# Fitting a nanobody to the S1 motif domain of Rickettsia typhi bS1

A site that mixes exposed hydrophobic side chains with carboxylates and amides poses a chemical problem: a binder must cover the greasy groups without leaving polar ones stripped of water and unpaired. Such a site lies on the target here, the S1 motif domain of small ribosomal subunit protein bS1 from Rickettsia typhi. All structures and binding outcomes below are computed predictions, with no experimental support.

Target sequence: GTIIKAPIRNITDFGIFVVLGNNMDGMIHEGDISWEDNGTDLLKSYKKGDEIECKVLAINFEKEQVSLGIK

Starting nanobody (VHH) sequence: EVQLVESGGGVVQPGGSLRLSCAASGFSIKGYWMYWYRQAAGIERELIARIGVSGNAYYVDSVKGRFTISRDNSENTMYLQMNSLRAEDTGLYYCAKLDWENGEGVRLIWGQGTLVTVSS

Folding the sequences together gives this model.
Amino acid sequence: GTIIKAPIRNITDFGIFVVLGNNMDGMIHEGDISWEDNGTDLLKSYKKGDEIECKVLAINFEKEQVSLGIK
Amino acid sequence: EVQLVESGGGVVQPGGSLRLSCAASGFSIKGYWMYWYRQAAGIERELIARIGVSGNAYYVDSVKGRFTISRDNSENTMYLQMNSLRAEDTGLYYCAKLDWENGEGVRLIWGQGTLVTVSS
Repeated sequence: GTIIKAPIRNITDFGIFVVLGNNMDGMIHEGDISWEDNGTDLLKSYKKGDEIECKVLAINFEKEQVSLGIK
Repeated sequence: EVQLVESGGGVVQPGGSLRLSCAASGFSIKGYWMYWYRQAAGIERELIARIGVSGNAYYVDSVKGRFTISRDNSENTMYLQMNSLRAEDTGLYYCAKLDWENGEGVRLIWGQGTLVTVSS
């Protein structure tokens, strides 16, 4: 549930990867991005290098992967 | 060593119901988005439903209101409840997991599929 800010590393059709440090791989899945801004697909509005505020949804310590959401 | 095994397919009449299961091994499903796809003969696999880490579910229009995706993290299993089945729902049903590979190496890992036949 922790809120963090992180810069976008890259954007894929599955979602947005962010820089977390400590060899952790963080991703905001496309389904966890809000669709409610006038029904617009917000994934297309982000670009590499932008800072994005995200919420920690799940951590896989074994694979060093963090699932993130917006809000 | 990630494996996904679908089960629950069979032959059913139009209007009938089936519940598919996707048993996962080699990872815990609770931290990942999970997917159901289907493939009719002569057609590419199509996404039909997906479910998120927080349980948020999305469906394509052709199954919305008839199919329900769910997950049971304690059983490490995802389900697809299919109601009001139609002949066009016939096909192989696959579950899938999104696999993260150093950013740009994102891909899906697939099960072997379970056959659903809707026939009068």

Numbering is sequential along each chain and follows no antibody scheme. Each step mutates the running best, initially the starting nanobody.

## The aromatic face of CDR1

In step 1, Tyr35Asp in CDR1 with Val53Leu in CDR2 is predicted to destabilize the complex. Binder Tyr35 originally rests against target Phe14 and hydrogen-bonds to target His29, while binder Val53 meets target Leu57. The variant has no reliable placement. A carboxylate is plausibly a poor neighbour for a phenyl ring, but the two mutations cannot be judged separately.

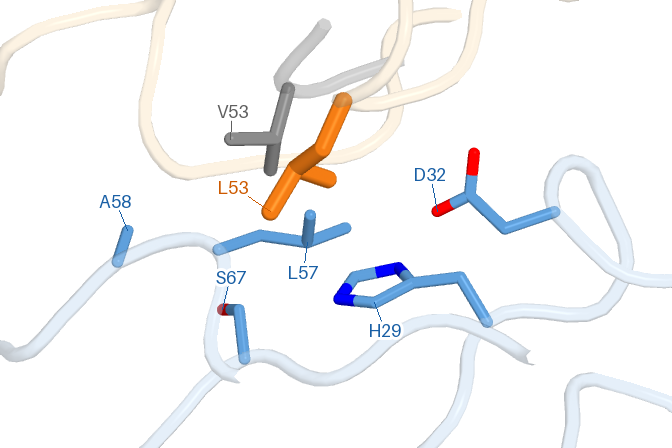
Val53Leu near target His29, Asp32, Leu57 and Ser67, with the old side chain gray, the new one orange and target residues blue. Each close-up shows one of several predicted models, with close polar atoms joined by dashes; only those that persist from model to model count as bonds in the text.

In step 2, the CDR1 Trp33Tyr form is modelled as performing worse than the running best. The original indole lies across target His29, Gly31 and Asp32, hydrogen-bonding to the aspartate. The tyrosine variant cannot be positioned with confidence, which suggests that a smaller ring with a differently placed donor cannot do both jobs.

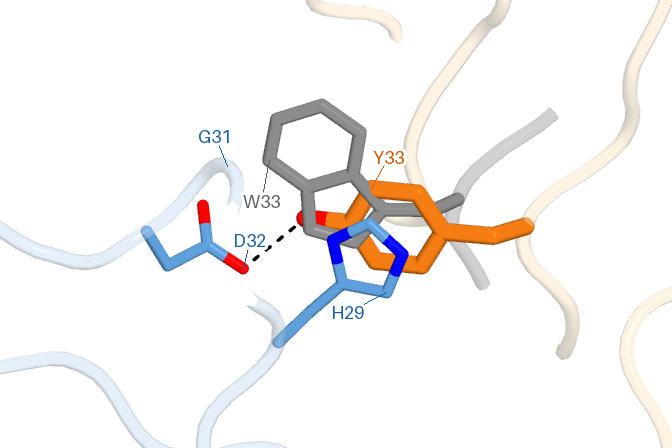
Trp33Tyr beside target His29, Gly31 and Asp32.

For Tyr35Val alone, step 3, predicted binding is down. Valine stays hydrophobic but has neither the ring that meets target Phe14 nor the hydroxyl for target His29. No dependable pose emerges, and hydrophobicity alone appears insufficient here.

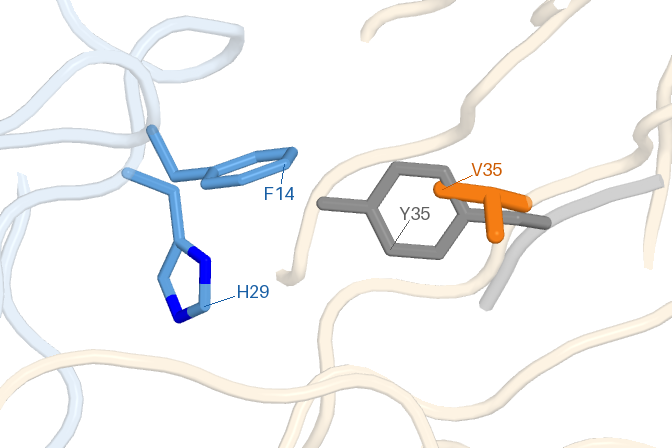
Tyr35Val beside target Phe14 and His29.

In the Tyr35Lys variant of step 4, computed recognition of the target is poorer. Lysine offers length and a hydrogen-bond donor, but its flexible, charged chain probably replaces a flat phenol poorly against target Phe14 and His29. Its own contacts are uncertain, and the starting design remains the running best.

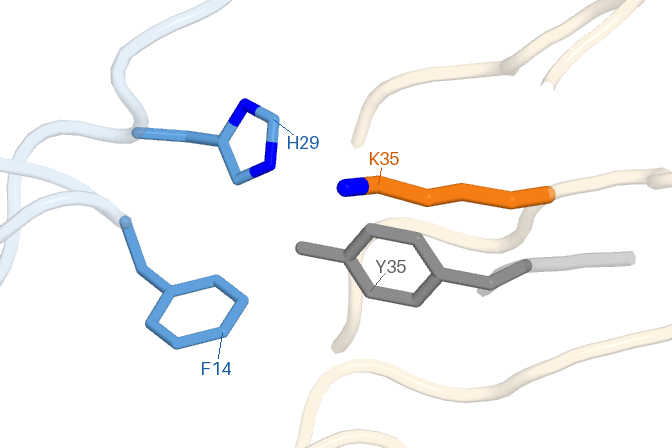
Tyr35Lys with target Phe14 and His29.

## CDR3 and the surrounding tyrosines

Step 5 combines Tyr58Ser in CDR2 with Trp100Arg in CDR3 and is expected to destabilize the complex. Binder Tyr58 lies on target Gly31 and hydrogen-bonds to its backbone, while binder Trp100 covers target Phe17, Met27 and Gln65. The variant finds no convincing orientation, perhaps because both loops give up aromatic surface.

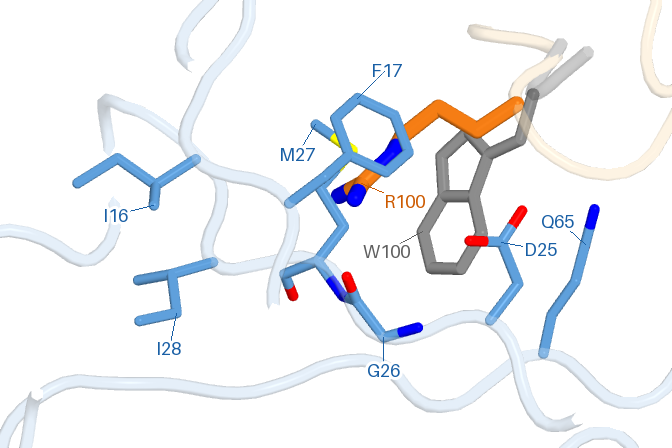
Trp100Arg, laid onto the earlier design's pose, with target Phe17, Asp25, Met27 and Gln65.

The Tyr35Phe and Leu108Trp form, step 6, is predicted to perform worse than the running best. Both original residues contact target Phe14, the leucine from CDR3. Phenylalanine lacks the hydroxyl for target His29, and tryptophan may crowd the shared ring, but without a trustworthy pose neither explanation is established.

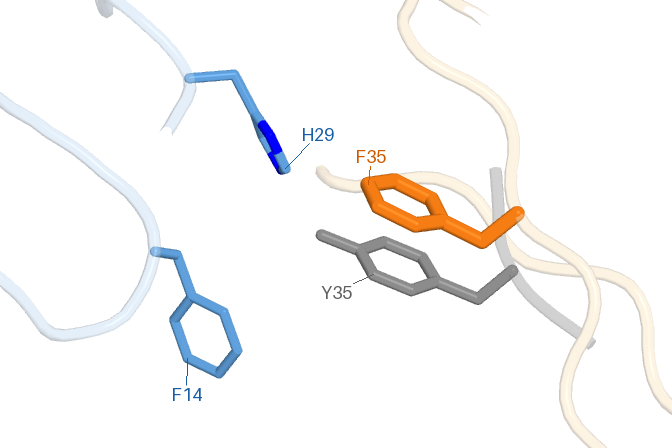
Tyr35Phe next to target Phe14 and His29.

For Trp100Asn, step 7, computed binding is down. The variant's placement is unresolved, but this single mutation ties the loss to position 100. A short polar amide probably cannot span target Phe17, Met27 and Gln65 as the indole does.

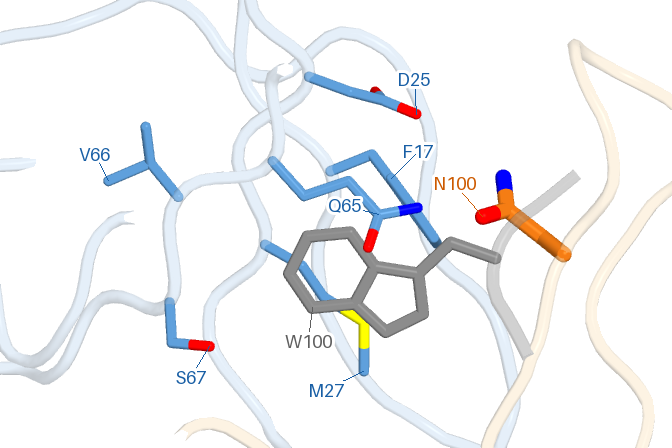
Trp100Asn, laid onto the earlier design's pose, with target Phe17, Met27, Gln65 and Val66.

With Tyr32Gln and Trp100Phe in step 8, modelled recognition is poorer. Binder Tyr32 in CDR1 hydrogen-bonds to target Asn60 and Gln65, and binder Trp100 leans on that same glutamine. Each replacement keeps part of the original chemistry but has less reach, a possible cause that the uncertain pose cannot confirm.

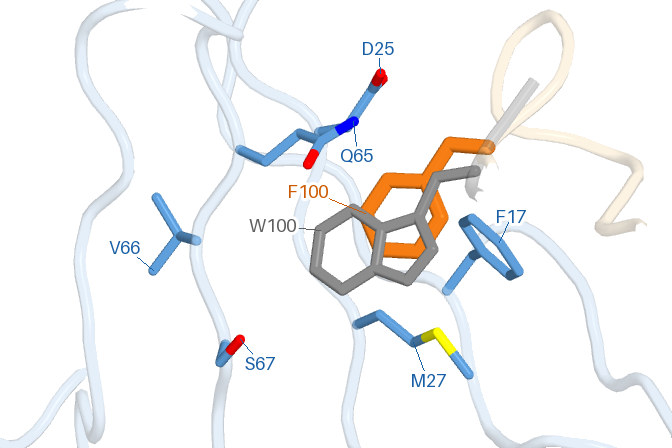
Trp100Phe among target Phe17, Asp25, Met27 and Gln65.

In step 9, Tyr32Ser with Leu108Phe is predicted to destabilize the complex. Serine is probably too short to reach target Asn60 and Gln65, and phenylalanine changes the shape presented to target Phe14. No firm binding geometry is available to apportion the loss.

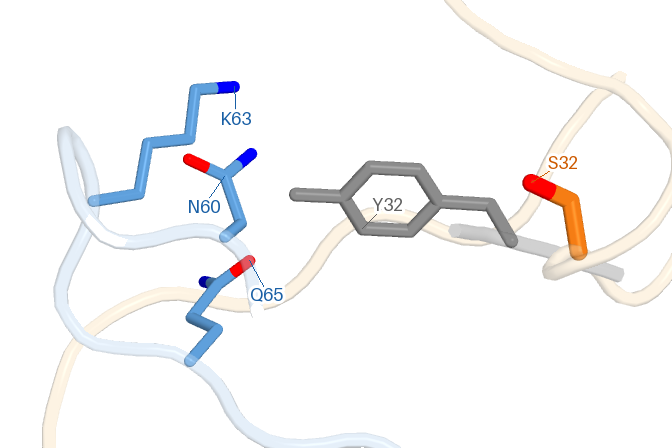
Tyr32Ser near target Asn60, Lys63 and Gln65.

The Tyr35Phe and Leu108Tyr form of step 10 is computed to perform worse than the running best, still the starting design. Again the hydroxyl for target His29 is removed, a ring replaces the leucine beside target Phe14, and the pose is doubtful. Aromatics at binder position 108 always accompany another mutation, so their own effect is unknown.

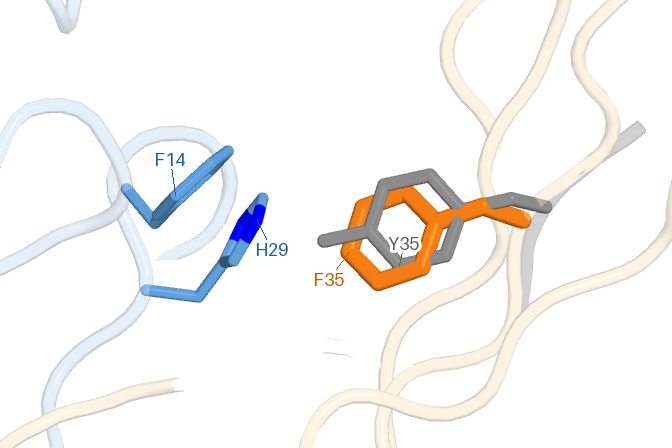
Tyr35Phe alongside target Phe14 and His29.

## The CDR2 edge and the CDR3 tip

For Tyr58Phe with Asn102Leu, step 11, predicted binding is up. Binder residue 58 loses its hydrogen bond to the backbone of target Gly31 but keeps the packing and extends it to target Glu36 and Asp37. Binder Arg50 gains a salt bridge to that aspartate. In CDR3, Asn102 only grazes target Arg9 and Asp25, whereas leucine settles against Asp25. These gains apparently outweigh the lost bond, and both mutations are carried forward.

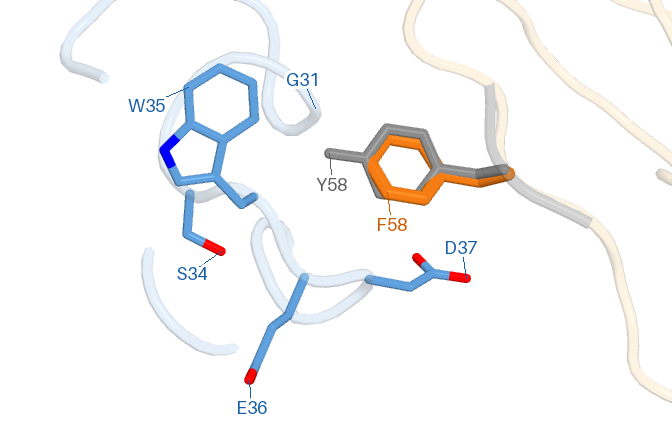
Tyr58Phe with target Gly31, Glu36 and Asp37.

In the Ser54Val and Gly103Ser variant, step 12, computed recognition is better. At CDR2 position 54, serine and valine alike only brush target Leu57. In CDR3, Gly103 skims target Arg9, and its replacement has no persistent partner. The contacts do not explain the gain, but both mutations join the running best.

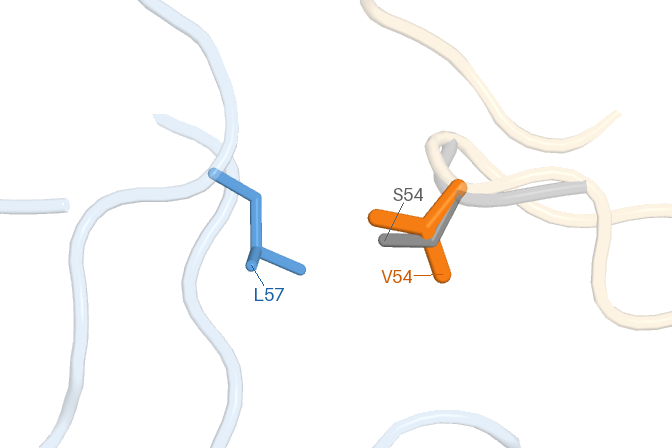
Ser54Val beside target Leu57.

In step 13, Val54Asp with Asn56Glu is predicted to destabilize the complex severely. Binder Asn56 in CDR2 hydrogen-bonds to target Asp32 and the backbone of target Gly31. Glutamate lacks the amide's donor group, and both mutations bring negative charge toward an acidic loop. Repulsion is a reasonable inference, although the variant cannot be placed reliably.

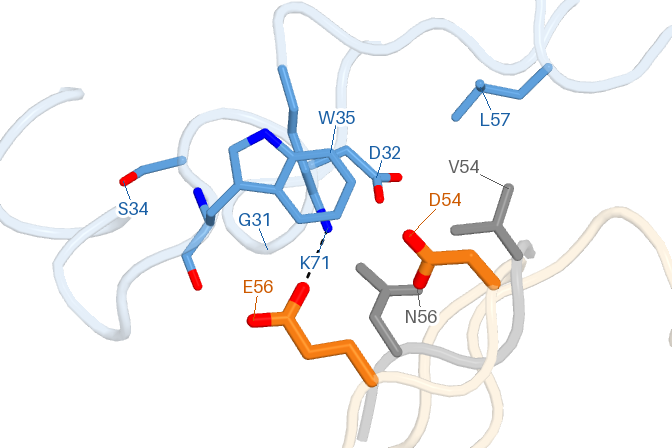
Asn56Glu and Val54Asp with target Gly31, Asp32, Leu57 and Lys71.

The Val53Met and Trp100Tyr form, step 14, is modelled as performing far worse than the running best. Binder residue 53 trades target Leu57 for Ser67. Binder Trp100 by now covers target Asp25, Met27, Gln65 and Val66; tyrosine drops Val66 but adds Phe17 and a backbone hydrogen bond to Gln65. Although binder Leu102 also gains packing on target Asp25, CDR1 loses the hydrogen bonds from binder Gly31 to target Ser67 and from binder Tyr32 to target Gln65. Locally reasonable contacts may thus come at the expense of a neighbouring loop.

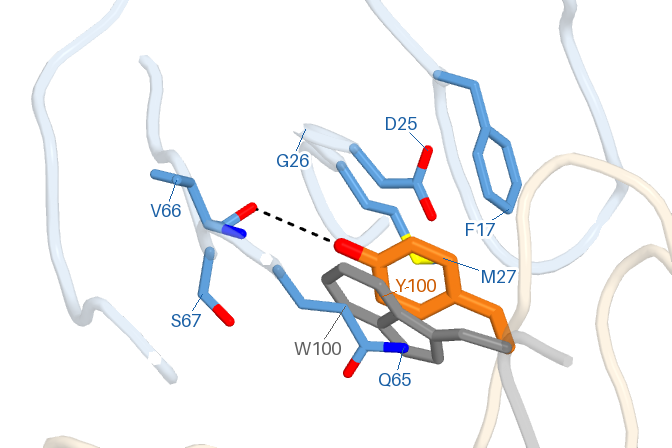
Trp100Tyr among target Phe17, Asp25, Met27, Gln65 and Val66.

For Val53Ile with Val54Thr, step 15, predicted binding is essentially flat. Both replacements remain β-branched: isoleucine still rests on target Leu57, and threonine, like valine, hardly reaches it. The bond from binder Gly31 to target Ser67 and the contact of binder Trp100 with target Val66 disappear at little apparent net cost. Neither mutation is kept.

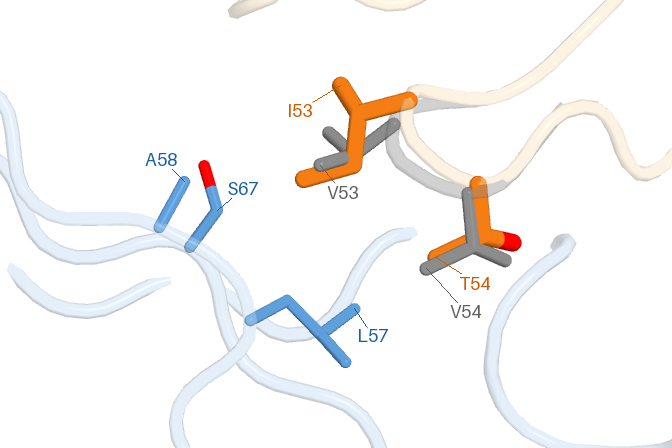
Val53Ile and Val54Thr near target Leu57, Ala58 and Ser67.

## The CDR1 rim and the acidic patches

In the Gly31Met variant of step 16, modelled recognition is better. This CDR1 position exchanges its backbone hydrogen bond to target Ser67 for packing against target Asn60. Elsewhere, binder Val54 closes onto target Leu57, binder Leu102 meets target Asp25, and binder Trp100 gains a backbone hydrogen bond to target Gln65, while binder Phe58 leaves target Glu36. The added side chain seems to adjust the seating of all three loops, and it is carried forward.

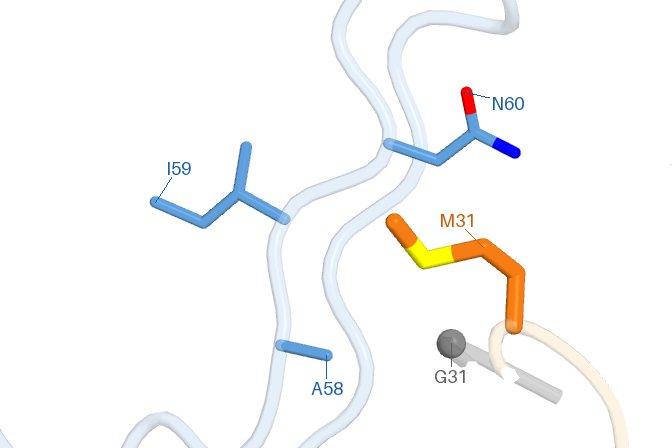
Gly31Met beside target Ala58, Ile59 and Asn60.

In step 17, Arg50Lys with Leu102Val is expected to leave the stability of the complex about unchanged. Lysine preserves the CDR2 salt bridges to target Glu30 and Asp37, suggesting that positive charge is what matters there. Valine loses leucine's contacts with target Arg9 and Asp25, and binder Trp100 lifts off target Gly26, without a clear net penalty. The running best retains arginine and leucine.

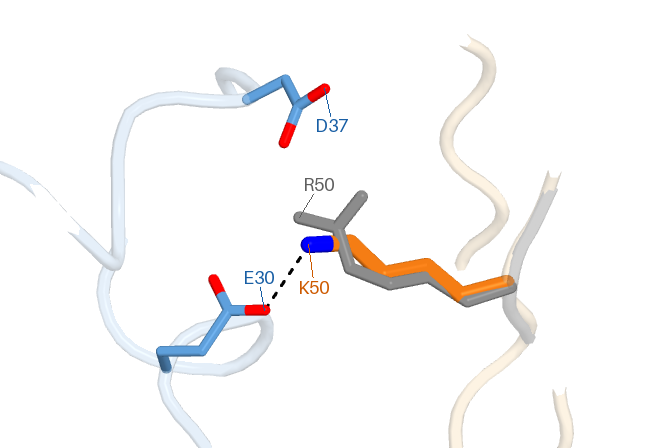
Arg50Lys with target Glu30 and Asp37.

The Phe58Ile and Trp100Leu form, step 18, is predicted to perform far worse than the running best. Isoleucine keeps target Gly31 but loses Asp37. Leucine keeps target Phe17, Met27 and Gln65 but loses Asp25, Gly26 and the backbone hydrogen bond to Gln65, and binder Tyr32 also loses its bond to that glutamine. The aliphatic pair appears to cover the centres of these patches while missing the polar margins that the rings reach.

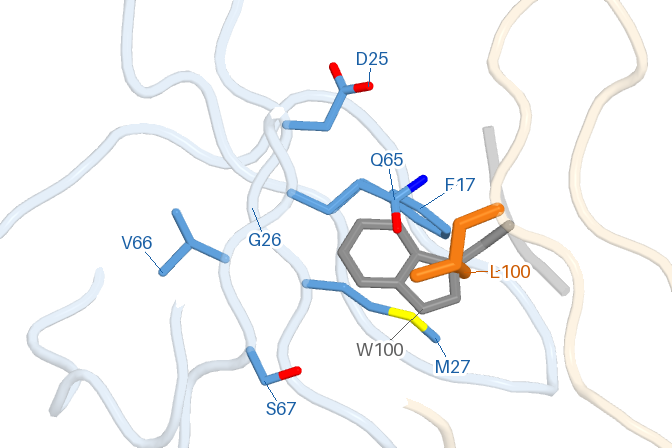
Trp100Leu among target Phe17, Asp25, Gly26, Met27 and Gln65.

For Glu101Arg with Val106Ala in CDR3, step 19, computed binding is up. The glutamate makes only glancing contact with target Lys63 and Gln65, whereas arginine forms a salt bridge to target Asp25, hydrogen-bonds to the Lys63 backbone and lies along Gln65. Alanine keeps valine's contact with target Phe14 but gives up target Phe17, which binder Leu102 now reaches. Charge reversal is a plausible contributor, though it is not tested alone, and both mutations are kept.

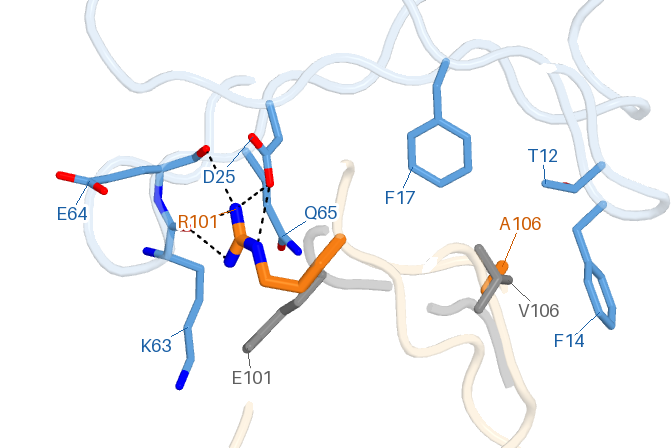
Val106Ala and Glu101Arg with target Phe14, Phe17, Asp25, Lys63 and Gln65.

## The whole interface

The overall best design is that of step 19, carrying Gly31Met, Ser54Val, Tyr58Phe, Glu101Arg, Asn102Leu, Gly103Ser and Val106Ala. It is predicted to perform far better than the starting nanobody, and its interface is modelled with confidence.

Final sequence: EVQLVESGGGVVQPGGSLRLSCAASGFSIKMYWMYWYRQAAGIERELIARIGVVGNAFYVDSVKGRFTISRDNSENTMYLQMNSLRAEDTGLYYCAKLDWRLSEGARLIWGQGTLVTVSS

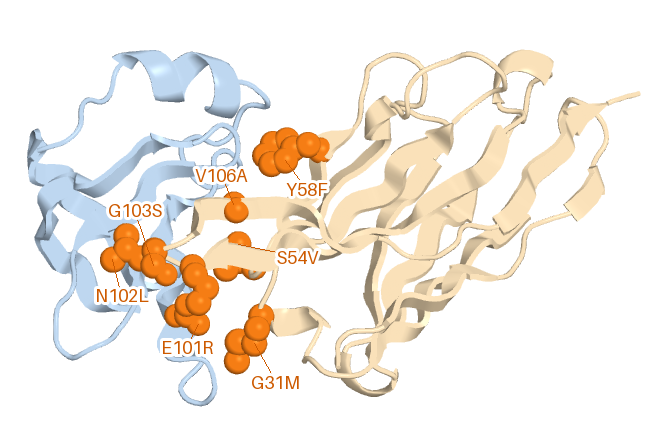
The final complex, with the target pale blue, the binder pale orange and side chains that differ from the start as orange spheres.

The predictions favor a binder built around large aromatics that combine packing with hydrogen bonding. Single mutations support binder Trp33 against target His29, Gly31 and Asp32, binder Tyr35 against target Phe14 and His29, and binder Trp100 across target Phe17, Met27 and Gln65. Aliphatic binder residues Leu98, Ala106 and Leu108 complete the cover over target Phe14.

Around this core, they favor donors and positive charge, although this evidence comes from paired mutations. Binder Tyr32 serves target Asn60 and Gln65, and binder Asn56 serves target Gly31 and Asp32. Arginine or lysine at binder position 50 pairs with target Glu30 and Asp37, and arginine at 101 with target Asp25. At the rim, methionine at binder position 31 helps on its own, while Val54, Phe58 and Leu102 supply further nonpolar packing.

The predictions disfavor shrinking the core aromatics, adding carboxylates to CDR2 near the target's acidic loop, and combinations that cost binder Tyr32 its hydrogen bond to target Gln65. Even exchanging one aromatic for another deserves caution, since every variant that does so at binder position 33, 35 or 100 is predicted to bind less well.